User: The target is a bacterial HicB-like antitoxin.

Target sequence: MSPKTLRLGYVSLPFDKIMNMIYWKSDKFWLGRFIEHPDIMTQGETIEELEKNLKDAFEVFLIYSITTR

Starting antibody Fv, numbered sequentially along each chain: VH: EVQLEESGPELVRPGTSVKISCKASGYVFSVSIMGWVKQRPGHGFEWIGDIYIYTGRTTNNEKFRGKAILTADTSSSTAYMQLSSLTSEDSAVYFCARLEFSTHILAYWGQGTSVTVSS VL: DIVLTQAAFSNPVTLGASASISCRSSKSLTSPLGKKLFYWYLQKPGQSPQLLIYQASKRFSGAPDRFSGSGSGTDFTLRISRVEAEDVGVYYCAQLGRLSLTFGGGTKLEIK

Folding the sequences together gives this model.
Amino acid sequence: MSPKTLRLGYVSLPFDKIMNMIYWKSDKFWLGRFIEHPDIMTQGETIEELEKNLKDAFEVFLIYSITTR
Amino acid sequence: EVQLEESGPELVRPGTSVKISCKASGYVFSVSIMGWVKQRPGHGFEWIGDIYIYTGRTTNNEKFRGKAILTADTSSSTAYMQLSSLTSEDSAVYFCARLEFSTHILAYWGQGTSVTVSS
Amino acid sequence: DIVLTQAAFSNPVTLGASASISCRSSKSLTSPLGKKLFYWYLQKPGQSPQLLIYQASKRFSGAPDRFSGSGSGTDFTLRISRVEAEDVGVYYCAQLGRLSLTFGGGTKLEIK
Repeated sequence: MSPKTLRLGYVSLPFDKIMNMIYWKSDKFWLGRFIEHPDIMTQGETIEELEKNLKDAFEVFLIYSITTR
Repeated sequence: EVQLEESGPELVRPGTSVKISCKASGYVFSVSIMGWVKQRPGHGFEWIGDIYIYTGRTTNNEKFRGKAILTADTSSSTAYMQLSSLTSEDSAVYFCARLEFSTHILAYWGQGTSVTVSS
Repeated sequence: DIVLTQAAFSNPVTLGASASISCRSSKSLTSPLGKKLFYWYLQKPGQSPQLLIYQASKRFSGAPDRFSGSGSGTDFTLRISRVEAEDVGVYYCAQLGRLSLTFGGGTKLEIK
């Protein structure tokens, strides 16, 4: 019942890019978003799944251009 | 387990509007993308558009611009599609479907909502 | 606009035999990371579509391992080994573009 504990991590992306994420446990899911792209947020059942889902979300948003100007 | 429950069948008159709901469970709705797809007998599937719940931004098929409006209510974990100025061409089954980031595609589908437009 | 072309019917198959369903796209599309943006769905009678194959060849969770996808460029194939009665339905290919998701017209699988 403490408030969510924000954690810092990173996600390795293709082309030797690294992006920083903040993430926290919410209910039974991990939530996280990129610091450099705060519009890109998703979930995972584990931290490893969250990291993978953030990579995949980054590519989806590149394909769709959903989050950008 | 991901579940999408759509609202029941609609029988409506031409020129009116209808709003279809899609209630989601089993995942974090607020950080997901919901797509909408139209199926008519003999016409296959047509993608209508997507909404990214977190930002509220939408991407729409040009054919459905002005026809379909996509919205969401995070407090009820429900996505909506409103169809306006209904004609017989809008008679179809409408699916909501959650995009799965790992596949890049609509992976989990609702049961479909039948809309019938008749005079 | 992208057009996906499928035959409306497969040749009827005997239970236990293999079936193949073809789809041709008018344009080859890949993601920025080289992933093939091509997919297969099955819609069983009276049901919603279910994703079987994503990124041309990867099986989605719950898809039986007798389903396999192959192809590149504009020509793609779904193969079903040891066809079972539960495989009856309409198979749709789909392709993802920047501002579009396009479906093929569907190929009906029939058991003789």

Expert: All structures and binding outcomes here are computed predictions, not measurements.

User: What is the expected effect of changing heavy threonine 55 to leucine, heavy phenylalanine 101 to tyrosine and light leucine 37 to phenylalanine?

Expert: Binding is expected to weaken. In the parent, heavy Phe101 nestles against target Thr42, Asp56, Ala57, Val60 and Phe61, while the other two only graze the target. An added hydroxyl might fit that partly hydrophobic site poorly, but the mutant has no reliable pose and no change is isolated.

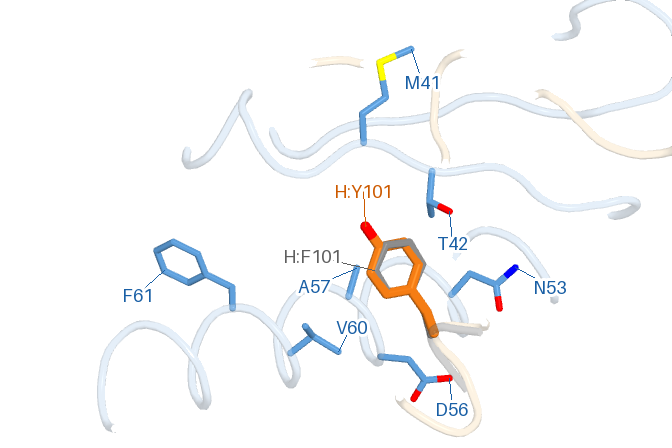
Heavy phenylalanine 101 to tyrosine near target Thr42, Val60 and Phe61, with the old side chain gray, the new orange and the target blue. Here and below, any dashes link polar atoms that lie close in one sampled model; a bond that most other predictions lack is treated as absent in the text.

User: True or false: heavy tyrosine 27 to glutamine would outperform the parent.

Expert: False, they are predicted to roughly tie. The tyrosine brushes target Phe29 and Gln43, and the glutamine hydrogen-bonds to Gln43. Contacts elsewhere come and go without net benefit, so the parent stays.

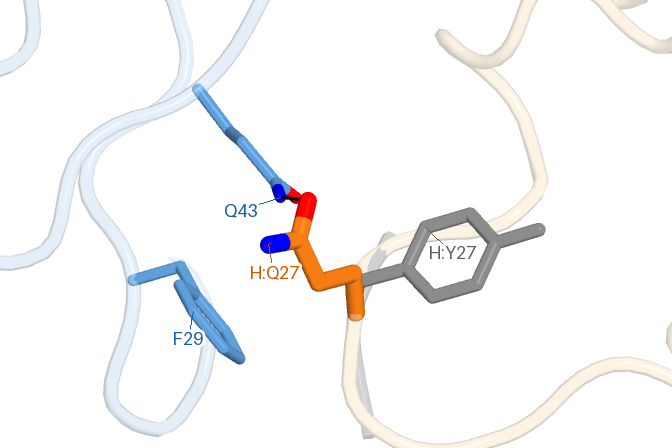
Heavy tyrosine 27 to glutamine beside target Phe29 and Gln43.

User: Is affinity lost or gained with heavy glycine 26 to leucine, aspartate 50 to tryptophan and tyrosine 52 to isoleucine?

Expert: A large loss is predicted, with no dependable pose. Heavy Tyr52 hydrogen-bonds to the backbone of target Asp39 and Met41 and rests on Phe61 and Thr67. Isoleucine's side chain cannot make those bonds, though added bulk at the other two, lightly touching positions could also matter.

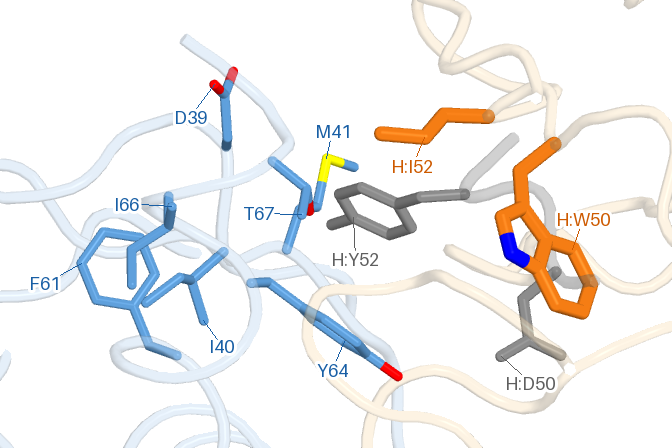
Heavy tyrosine 52 to isoleucine and aspartate 50 to tryptophan near target Asp39, Met41, Phe61 and Tyr64.

User: How do heavy tyrosine 27 to phenylalanine and light arginine 98 to tyrosine affect recognition?

Expert: Predicted recognition is essentially the same, and the parent is kept. Heavy Phe27 skims target Phe29 and Gln43 as before. Light position 98 trades a hydrogen bond to target Ser65 for a glancing touch on Thr67, suggesting that bond is dispensable.

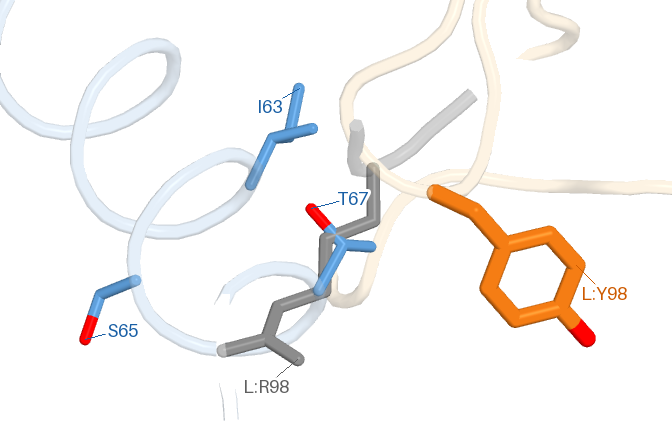
Light arginine 98 to tyrosine near target Ile63, Ser65 and Thr67.

User: What should light phenylalanine 60 to tyrosine do to binding?

Expert: Little or no effect is expected, so the change is dropped. Neither ring keeps contact with the target, which probably leaves the hydroxyl nothing to offer.

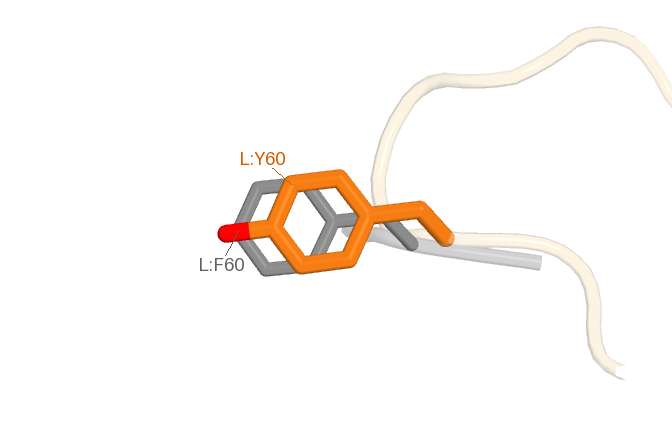
Light phenylalanine 60 to tyrosine, with no target residue close enough to draw.

User: Would light leucine 96 to serine beat the parent?

Expert: Yes, it is predicted to, and it becomes the parent. The leucine lies against target Ile63 and Tyr64, whereas serine makes no lasting contact. Heavy His104 and light Ser31 now meet Tyr64, so the smaller side chain may let that part of the target settle differently.

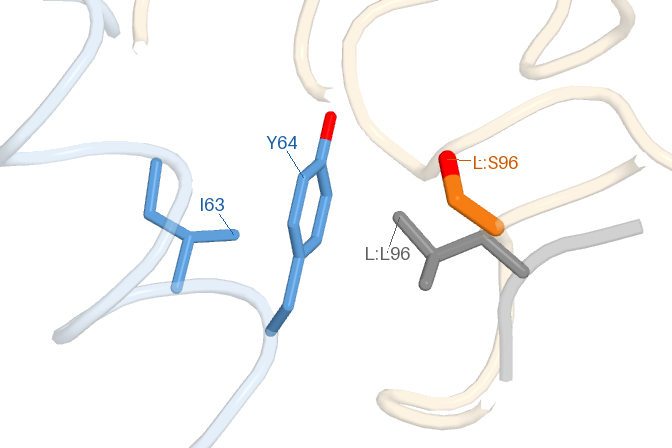
Light leucine 96 to serine beside target Ile63 and Tyr64.

User: Do light leucine 33 to arginine and leucine 99 to glycine lose or gain affinity?

Expert: They gain predicted affinity, and both carry forward. Light Arg33 keeps target Phe15 and Ile63, exchanging Pro14 and Glu59 for Tyr64. Light Gly99 gives up packing on target Ser65 and Thr68 for a backbone-to-backbone hydrogen bond with Ser65.

The target's tail also gains partners: heavy Asp50 hydrogen-bonds to its Thr67, and heavy Tyr52 and Thr55 touch its Arg69. That may explain the gain, though neither change can be credited alone.

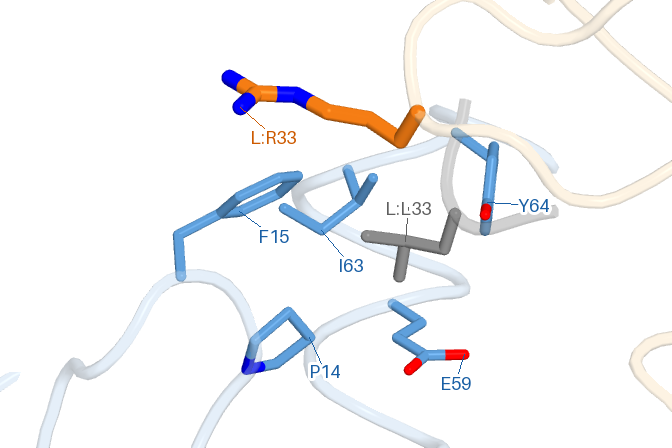
Light leucine 33 to arginine near target Phe15, Glu59, Ile63 and Tyr64.

User: What happens to recognition with light serine 96 to lysine?

Expert: It is predicted to suffer, so serine stays. Lysine presses on target Ile66, which serine only brushes, and heavy His104 loses its packing on target Glu59. With leucine also trailing serine, this position seems to prefer a small residue.

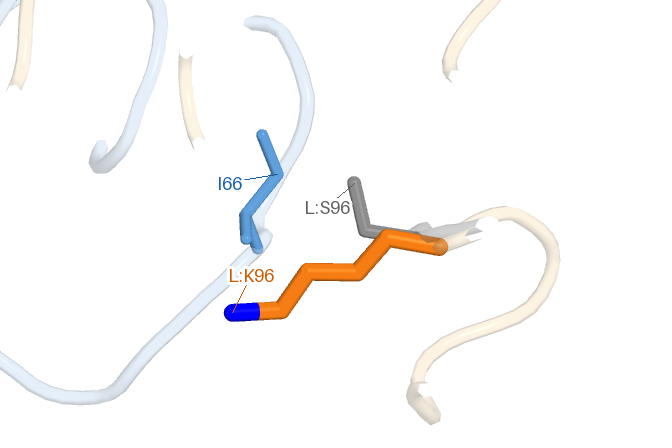
Light serine 96 to lysine beside target Ile66.

User: What is expected from heavy threonine 58 to isoleucine together with light serine 96 to lysine?

Expert: Weaker binding is expected. The old residues graze target Thr68 and Ile66 respectively, and neither replacement holds a contact. The tail's links to heavy Asp50, Tyr52 and Thr55 vanish. Lysine is unfavorable by itself, so the isoleucine's share is unclear.

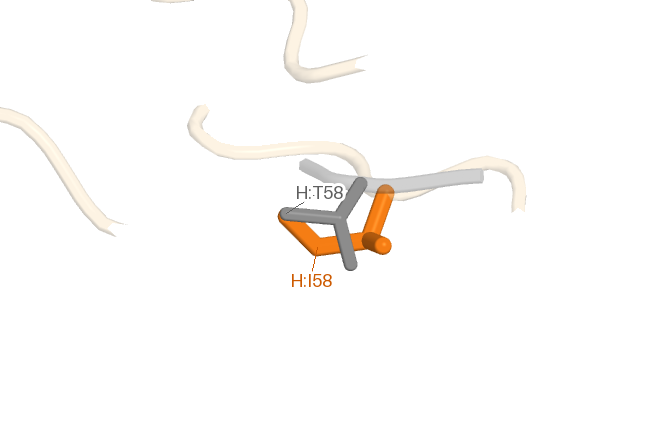
Heavy threonine 58 to isoleucine, with no target residue within drawing range.

User: True or false: light threonine 30 to leucine, arginine 33 to leucine and serine 100 to threonine would outperform the parent.

Expert: False, the mutant is predicted to underperform. Light Leu33 keeps target Phe15 but swaps Ile63 and Tyr64 for Glu59 and Leu62. Light positions 30 and 100 stay clear of the target. The same tail links disappear, and the contacts do not reveal which change is responsible.

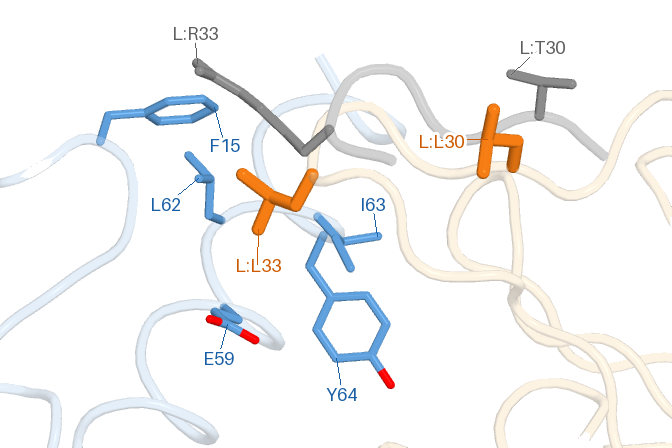
Light arginine 33 to leucine and threonine 30 to leucine, with target Phe15, Glu59, Leu62 and Tyr64.

User: Does heavy valine 28 to threonine gain or lose affinity?

Expert: It loses a great deal of predicted affinity, and its pose is uncertain. The valine sits against target Phe29, Leu31 and Gln43, with a backbone hydrogen bond to Gln43. Threonine has nearly the same shape but replaces a methyl with a hydroxyl, so this patch probably needs a nonpolar partner.

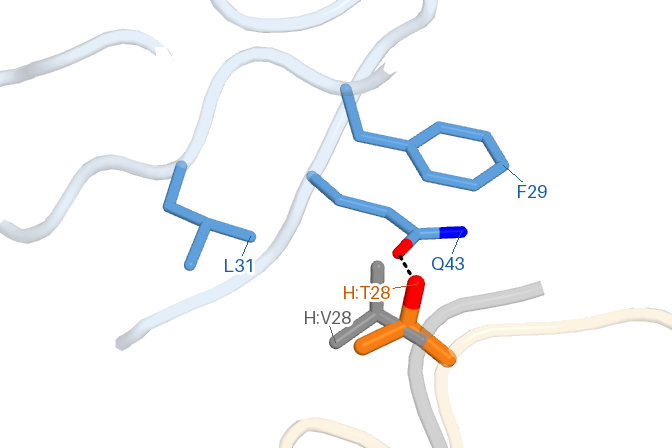
Heavy valine 28 to threonine beside target Phe29, Leu31 and Gln43.

User: How is recognition affected by heavy arginine 57 to glutamine?

Expert: It suffers badly in the prediction. The arginine lies along target Arg69 and hydrogen-bonds to its backbone. The shorter, neutral glutamine makes no stable contact, and heavy Asp50, Tyr52 and Thr55 also release Thr67 and Arg69. Arginine's reach and charge may help secure the target's chain end.

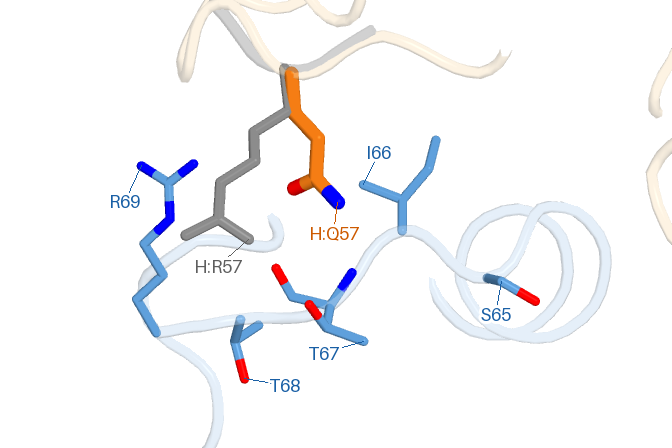
Heavy arginine 57 to glutamine near target Ser65 through Arg69.

User: What is the expected effect of light arginine 33 to leucine, lysine 35 to arginine and glycine 99 to glutamine?

Expert: Binding is expected to strengthen, making this mutant the parent. Light Leu33 exchanges target Ile63 and Tyr64 for Pro14 and Glu59 while keeping Phe15, and light Pro32 takes up Ile63 and Tyr64. Light Arg35 retains the salt bridge to target Glu59, though it loses a backbone hydrogen bond to Tyr64 and approaches the like-charged Lys55. Light Gln99 preserves the backbone bond to target Ser65 and adds packing on Thr67.

Leucine 33 also appears in a losing mutant, so the credit belongs to the combination.

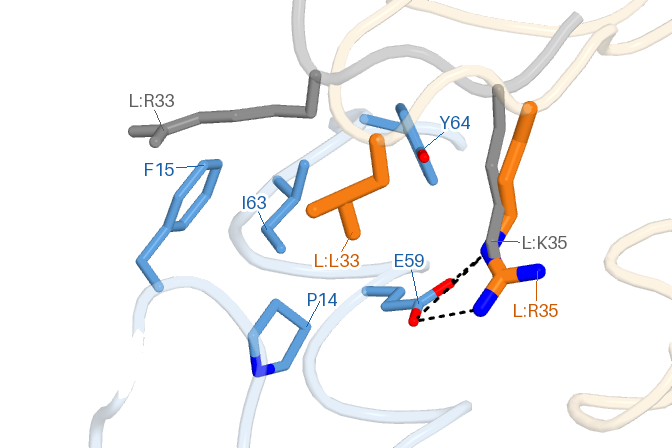
Light arginine 33 to leucine and lysine 35 to arginine near target Pro14, Phe15, Glu59 and Tyr64.

User: Would heavy threonine 55 to histidine outdo the parent?

Expert: No, it is predicted to fall far behind. The threonine touches both target Asp39 and Arg69. A larger ring may not fit there, but without a trustworthy pose that remains an inference.

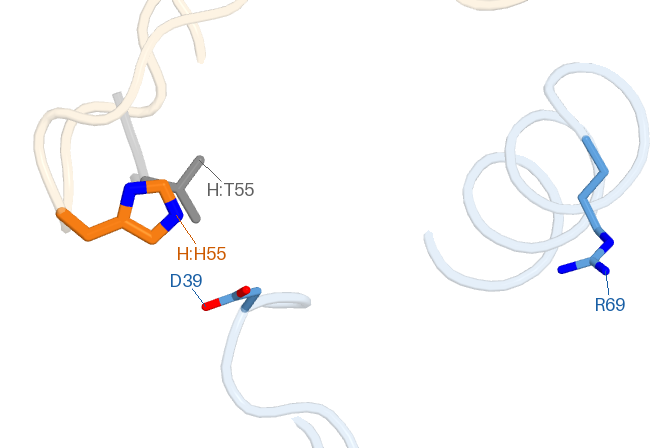
Heavy threonine 55 to histidine beside target Asp39 and Arg69.

User: Is affinity gained or lost with heavy valine 31 to proline, heavy threonine 55 to leucine and light glycine 97 to glutamine?

Expert: Predicted affinity drops sharply. Heavy Pro31 keeps target Met41 and Thr42 but loses Gln43, and heavy Leu55 keeps Asp39 but loses Arg69. Light Gln97 lacks glycine's faint contacts with target Tyr64 through Ile66. Heavy Asp50 and Tyr52 also let go of the tail. No single change is isolated, although every mutant with a bulkier heavy residue 55 fares worse.

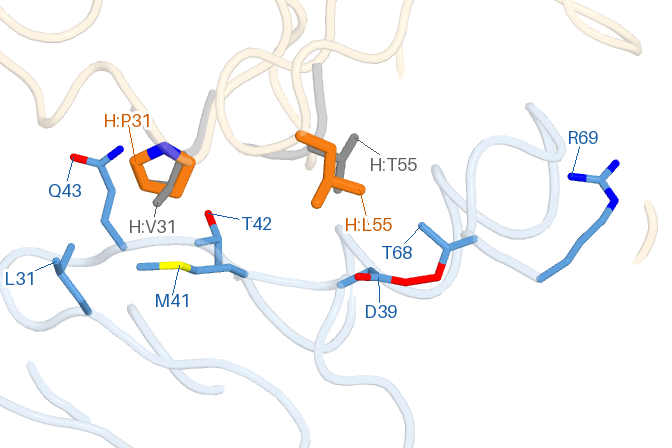
Heavy valine 31 to proline and threonine 55 to leucine near target Asp39, Met41, Gln43 and Arg69.

User: Which design is best overall, and what does this target want?

Expert: The best carries light lysine 35 to arginine, leucine 96 to serine and leucine 99 to glutamine. It is predicted to bind far better than the start, with a confidently modelled interface.

Final sequence: VH: EVQLEESGPELVRPGTSVKISCKASGYVFSVSIMGWVKQRPGHGFEWIGDIYIYTGRTTNNEKFRGKAILTADTSSSTAYMQLSSLTSEDSAVYFCARLEFSTHILAYWGQGTSVTVSS VL: DIVLTQAAFSNPVTLGASASISCRSSKSLTSPLGRKLFYWYLQKPGQSPQLLIYQASKRFSGAPDRFSGSGSGTDFTLRISRVEAEDVGVYYCAQSGRQSLTFGGGTKLEIK

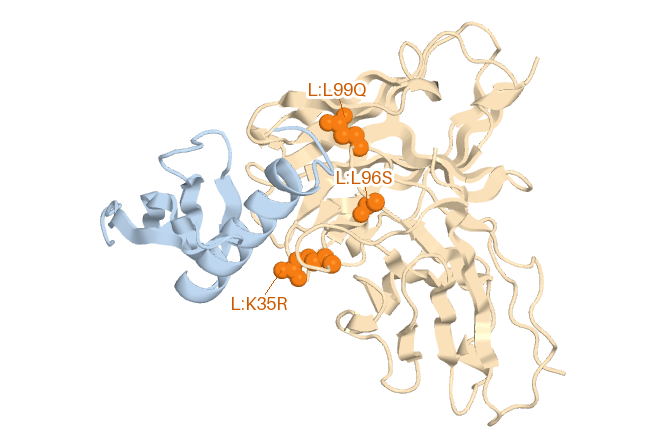
The final complex, with the target pale blue, the binder pale orange and side chains differing from the start as orange spheres.

The predictions favor a nonpolar heavy Val28 against target Phe29 and Leu31, and compact heavy Thr55 with long, basic heavy Arg57 at target Arg69. A small light Ser96 appears to leave room near target Tyr64 and Ile66.

Other supports are not tested singly: aromatic heavy Phe101 on target Val60 and Phe61, heavy Tyr52 bonding to the target's Met41 backbone, heavy Asp50 bonding to target Thr67, heavy His104 and basic light Arg35 at target Glu59, and light Gln99's backbone pairing with target Ser65.

The predictions disfavor polarity at heavy 28, bulk at heavy 55 or light 96, and changes that loosen the target's tail from Thr67 to Arg69.